# Side-chain choices for a nanobody against a VOC family protein

The nanobody studied here covers a patch of β-strands and loops on a VOC family protein from Actinomycetes, where acidic side chains lie among hydrophobic ones. All structures and outcomes below are computed predictions, and none has been measured.

Target sequence: MTAYVDNITVDCADPWALAQFWTEVTGRPVGEDDQPGDPEIGITLDSGVTLLFIAVPEPKAGKNRLHLCLTPDNGTRDEEVERLLGLGATLHSDHRREDGSGWAVLQDPEGNEFCVLRSKAEKA

Starting binder: QVQLVESGGGLVQPGGSLRLSCAASGREFSDSTTRSMAWFRQAPGQGLEAVATIMVRYGRIYYADSVKGRFTISRDNSKNTLYLQMNSLRAEDTAVYYCAASLVLPGYRKYWGQGTLVTVSS

Structure prediction before any mutation:
Amino acid sequence: MTAYVDNITVDCADPWALAQFWTEVTGRPVGEDDQPGDPEIGITLDSGVTLLFIAVPEPKAGKNRLHLCLTPDNGTRDEEVERLLGLGATLHSDHRREDGSGWAVLQDPEGNEFCVLRSKAEKA
Amino acid sequence: QVQLVESGGGLVQPGGSLRLSCAASGREFSDSTTRSMAWFRQAPGQGLEAVATIMVRYGRIYYADSVKGRFTISRDNSKNTLYLQMNSLRAEDTAVYYCAASLVLPGYRKYWGQGTLVTVSS
Repeated sequence: MTAYVDNITVDCADPWALAQFWTEVTGRPVGEDDQPGDPEIGITLDSGVTLLFIAVPEPKAGKNRLHLCLTPDNGTRDEEVERLLGLGATLHSDHRREDGSGWAVLQDPEGNEFCVLRSKAEKA
Repeated sequence: QVQLVESGGGLVQPGGSLRLSCAASGREFSDSTTRSMAWFRQAPGQGLEAVATIMVRYGRIYYADSVKGRFTISRDNSKNTLYLQMNSLRAEDTAVYYCAASLVLPGYRKYWGQGTLVTVSS
């Protein structure tokens, strides 16, 4: 007997606002019946997994010990990093190397760490 | 397949109380499939506002700031019924109140009732 990942839950202060950032990251919309002010907002990814944003009163304390790793669909890692910074992400730590390898760690608008990896085209 | 039917709306004076009920039914509706149940409201000329939510799978209750301390959401699992106890009612609470449910089923979505009107007026 085994299980599968149904959703990834993100505890946050403002589910609607945070989900708007992640719609821009993923190209996927919030659930069609989700509304501003809803304490539960979902984004269903192409894989069928839902990013589920849940309002909680507790602020983030410390770094996340689990984070998403993103591969850009089109363009380069560095182009995606710049795009996400323009959408409200911040650079947390930079592990990009002179030879083009490595990754960047960004934070979303609520400070959740995530990685931006090289695209498949960059790895070829 | 999932039906939600609200009742208990009506006319009440400021400072008064009402209790809304939402009867839930349908083959796919059960305690093990319910992610959340909630009350939303829509005042004339306004958008929908989330009022109170029971996040069943997470064991949490959420209230909008505008109703904290005045409204209480509760659920009776034996009758598949969601309640909203509304105390110390104000004119600005006038709205159509909708019951909603989010289920743990493929194709994530919310299910809605038809609404019940609450009017708070002198």

Numbering runs sequentially along each chain and follows no antibody scheme. The target's strands present Thr9, Glu40, Leu52 and Ile54, and its loops supply Asp6, Asp34, Asp38, Pro39 and Val56. The binder meets them with its three CDR loops and part of its framework. Each design is made from, and compared with, the best so far, called the baseline.

## 1. S36R

The S36R variant, altered in CDR1, shows a predicted loss of binding relative to the baseline. The binder's Ser36 hydrogen-bonds to the target's Glu40. Arginine could in principle pair with that carboxylate, but the variant has no reliable pose, which suggests that a long side chain fits poorly here.

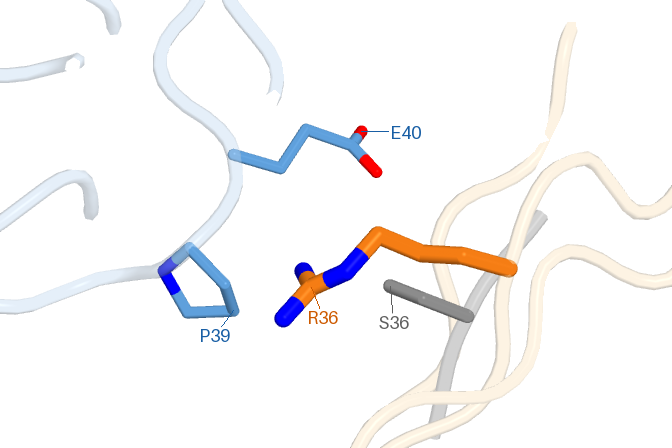
S36R beside target Pro39 and Glu40, with the old side chain in gray, the new one in orange and target residues in blue. Only one of the repeated predictions is pictured each time, with dashes for its possible hydrogen bonds; some don't hold up in repeat predictions, and the text doesn't count them.

## 2. Y58D

With Y58D in CDR2, the binder is predicted to perform like the baseline. Tyr58 hydrogen-bonds to the target's Thr9 and rests against its Ile54, whereas aspartate makes no lasting contact. The contacts do not explain why this costs so little. The baseline keeps tyrosine.

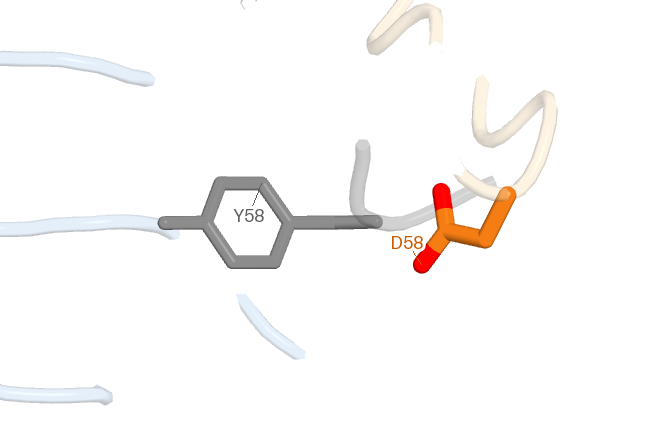
Y58D, with the old binder laid onto the new pose.

## 3. S36F

For S36F, modelled binding deteriorates. Phenylalanine has no hydroxyl to offer the target's Glu40, and the binder's placement becomes uncertain. Both the missing hydrogen bond and the ring's bulk may contribute.

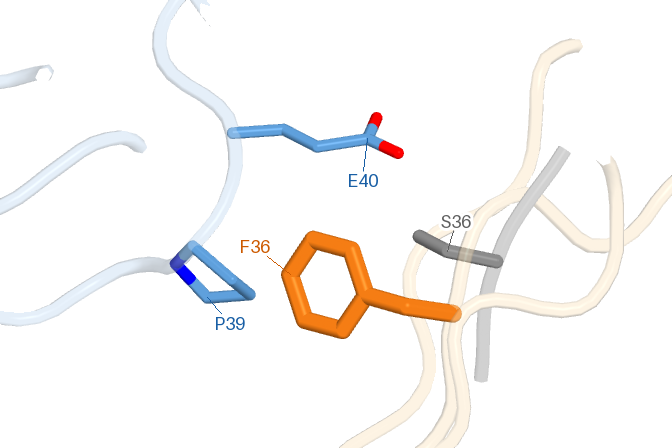
S36F with target Pro39 and Glu40.

## 4. S36E

According to the model, S36E greatly diminishes binding. The serine's bond to target Glu40 gives way to no well-defined arrangement. Glutamate adds length and would put negative charge beside an acid, so repulsion plausibly explains the larger penalty.

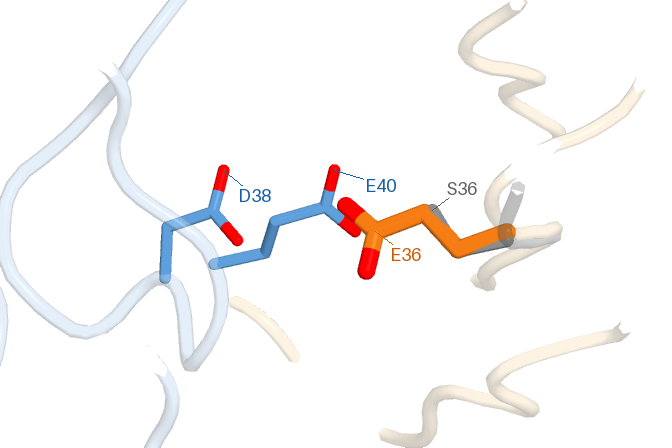
S36E laid onto the earlier design's pose, with target Asp38 and Glu40.

## 5. Y58F and Y108F

With Y58F in CDR2 and Y108F in CDR3, predicted affinity holds steady. Each substitution removes a hydroxyl and keeps a ring. Phe58 loses the hydrogen bond to target Thr9 but stays against Ile54. Phe108 loses the bond to target Asp34, still touches Asp34, Gly42 and Leu52, and adds contact with Glu40 and Thr50 plus a backbone hydrogen bond to Thr44.

Elsewhere, the binder's Arg57 gains a salt bridge to target Asp6, while its Arg35 and Ser102 let go of target Glu40. Gains and losses may cancel, and neither substitution is carried forward.

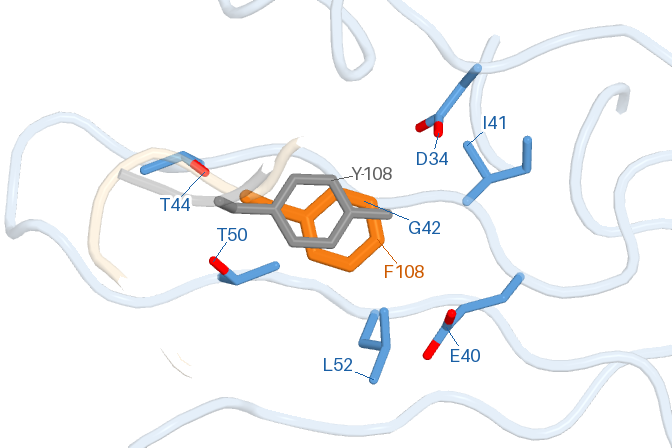
Y108F among target Asp34, Glu40, Gly42, Thr44, Thr50 and Leu52.

## 6. S36K

S36K loosens the binder's predicted hold. Lysine would complement the charge of target Glu40, serine's hydrogen-bond partner, yet no dependable pose emerges. As with arginine, favorable charge seems unable to make up for extra length.

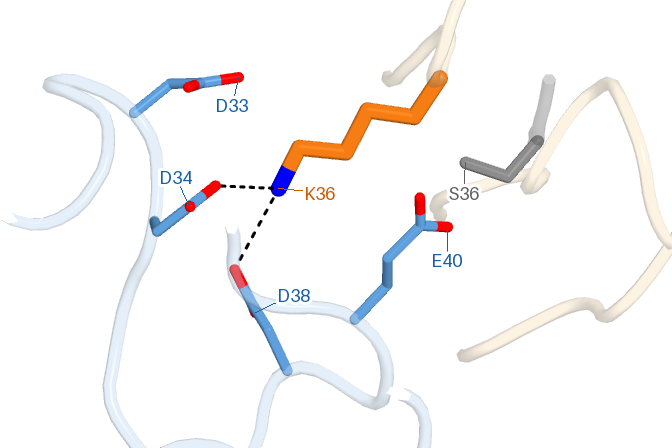
S36K with target Asp33, Asp34, Asp38 and Glu40.

## 7. S36F and Y108L

Combining S36F with Y108L gives a computed loss against the baseline. The pair removes the hydroxyl that bonds to target Glu40 and the ring that lies on target Asp34, Gly42 and Leu52, leaving the pose unresolved. S36F is already unfavorable alone, so leucine's own effect is unclear.

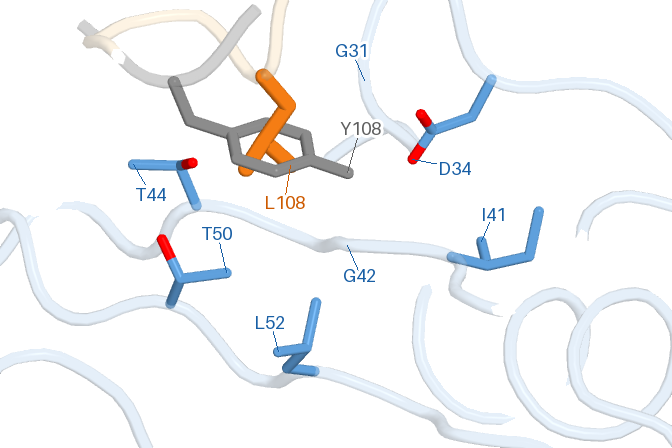
Y108L near target Asp34, Gly42, Thr44 and Leu52.

## 8. M55Y and Y108V

Carrying M55Y and Y108V, the binder is expected to underperform the baseline. Its Met55, in CDR2, nestles against target Pro39 and Ile54. Tyrosine brings a rigid ring and a polar tip to that nonpolar spot, while valine at 108 offers much less surface than the ring it replaces. The new contacts are uncertain, and neither substitution can be blamed alone.

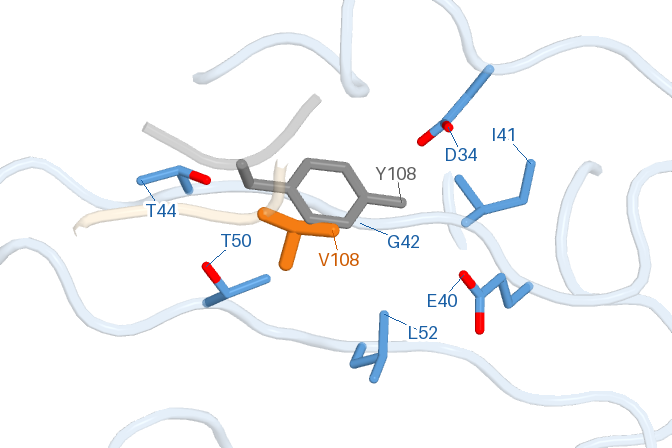
Y108V near target Asp34, Glu40, Gly42 and Leu52.

## 9. R35T

For R35T in CDR1, predicted binding improves. Arg35 forms a salt bridge with target Asp6 and leans on Glu40. Threonine instead hydrogen-bonds to Glu40 and touches target Leu52, a setting that suits its hydroxyl and methyl groups.

The binder's Arg57 takes over the bridge to Asp6 and bonds to target Asn7, which may offset the loss of Arg35. Binder Tyr58 also settles against target Thr9, although Lys110 loses its bridge to target Asp38. This design becomes the baseline.

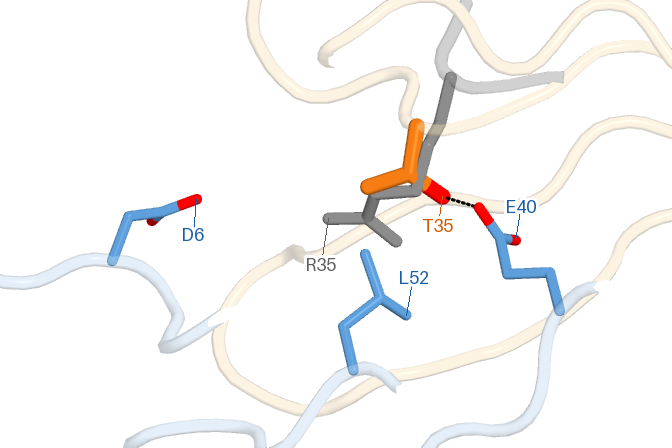
R35T with target Asp6, Glu40 and Leu52.

## 10. K110R

The model indicates that K110R, in CDR3, diminishes binding. Lys110 touches target Asp33 and forms a salt bridge with Asp34. Arginine keeps both contacts, adding a bridge to target Asp38 and a hydrogen bond to the Glu40 backbone. These contacts do not explain the loss, a reminder that more interactions need not mean a better design.

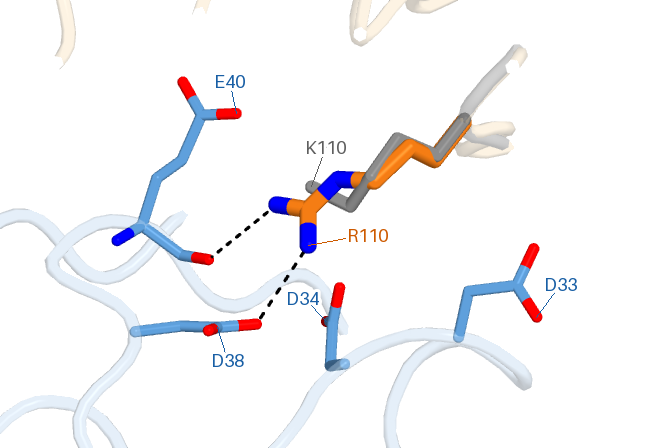
K110R with target Asp33, Asp34, Asp38 and Glu40.

## 11. R57H and R60K

With R57H and R60K in CDR2, computed affinity falls sharply. In the baseline, Arg57 engages target Asp6 and Asn7, while Arg60 lies against target Val56 and pairs with Glu58. Neither replacement keeps a stable contact. Histidine is shorter and mostly neutral, and lysine lacks arginine's broad guanidinium group, so reach and geometry may matter alongside charge. Their separate effects are unknown.

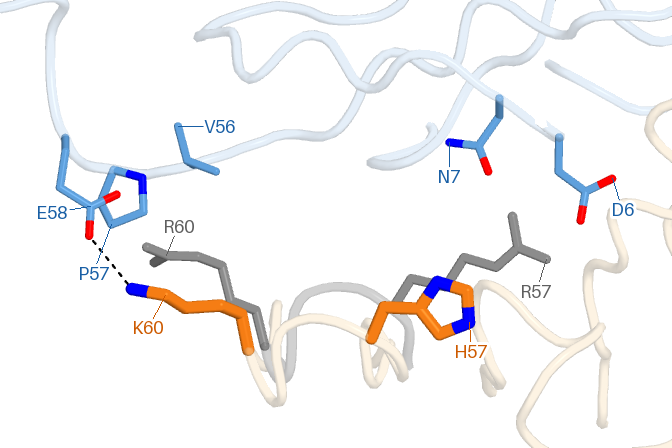
R57H and R60K with target Asp6, Asn7, Val56, Pro57 and Glu58.

## 12. S36N and R60Q

S36N with R60Q makes the modelled hold far looser. Asparagine is bulkier than the serine that bonds to target Glu40, and glutamine cannot reproduce arginine's salt bridge with target Glu58. The variant cannot be placed reliably, and either substitution or both could be responsible.

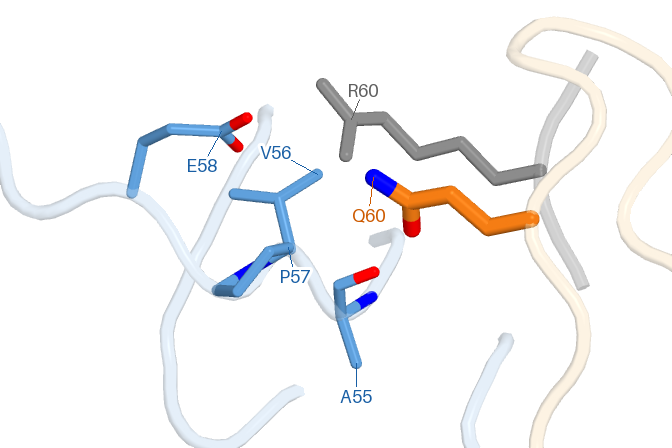
R60Q with target Ala55, Val56, Pro57 and Glu58.

## 13. R57F

The R57F variant shows a large predicted loss. Phenylalanine can supply neither the salt bridge to target Asp6 nor the hydrogen bond to Asn7, and no convincing pose remains. This single substitution suggests that the baseline relies on the polar contacts of Arg57.

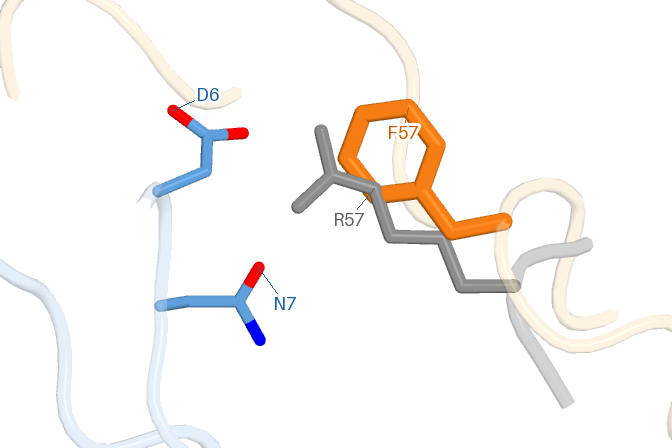
R57F with target Asp6 and Asn7.

## 14. M55F

With M55F, the binder is predicted to outperform the baseline. Like methionine, phenylalanine sits against target Pro39 and Ile54. Since the partners are unchanged, the gain may come from a flat, less flexible side chain fitting this hydrophobic patch more snugly. The earlier tyrosine here came with a hydroxyl and with Y108V, so it does not rule out a ring. M55F joins R35T in the baseline.

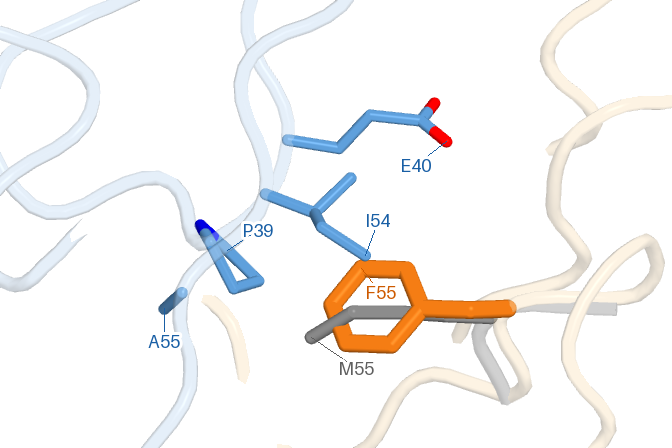
M55F with target Pro39, Glu40, Ile54 and Ala55.

## 15. Y58Q and G107L

For Y58Q with G107L, computed binding improves. In the current baseline, Tyr58 touches target Thr9 and Ile54 without a hydrogen bond. Glutamine, with its flexible amide side chain, keeps both contacts and bonds to Thr9. In CDR3, Gly107 only grazes target Thr44 and Thr50, whereas leucine provides a side chain to press against Thr44. Either change could account for the gain, and both are kept.

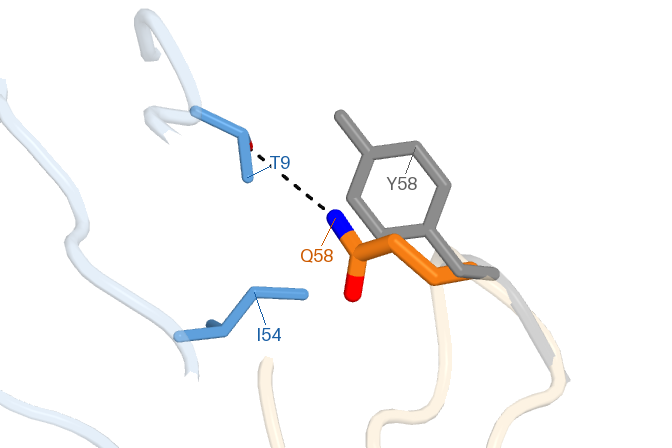
Y58Q with target Thr9 and Ile54.

## The resulting binder

Design 15 is the best overall, carrying R35T, M55F, Y58Q and G107L. Its predicted binding is far better than that of the starting binder, with moderate confidence in the modelled interface.

Final binder: QVQLVESGGGLVQPGGSLRLSCAASGREFSDSTTTSMAWFRQAPGQGLEAVATIFVRQGRIYYADSVKGRFTISRDNSKNTLYLQMNSLRAEDTAVYYCAASLVLPLYRKYWGQGTLVTVSS

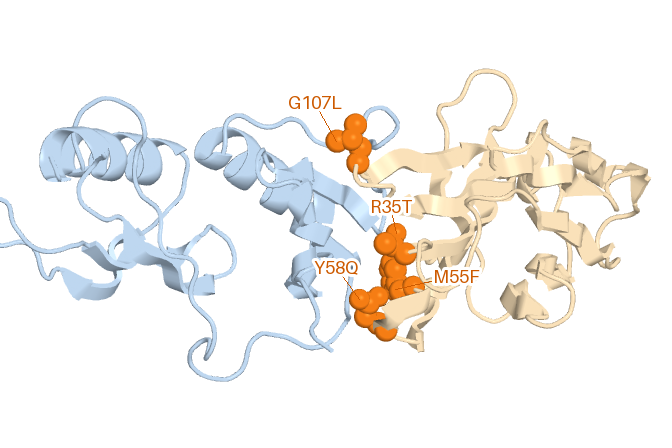
The final complex, with the target in pale blue, the binder in pale orange and side chains that differ from the start as orange spheres.

## What this target wants

The predictions favor small hydroxyl-bearing side chains around target Glu40, supplied by the binder's Thr35, Ser36 and Ser102. Every design with a larger residue at 36 fares worse, and glutamate is the poorest single substitution there.

They also favor keeping binder Arg57 opposite target Asp6 and Asn7, and lysine over arginine at 110 opposite target Asp34. Binder Arg60, facing target Glu58, appears worth retaining, although it is changed only in pairs.

For packing, the preferred design places Phe55 on target Pro39 and Ile54 and an aromatic ring at 108 over target Gly42 and Leu52. Binder position 58 is tolerant, with Gln58 and Leu107 favored as a pair. The predictions argue against crowding position 36, stripping the CDR2 arginines, or adding positive charge merely because the surface is acidic.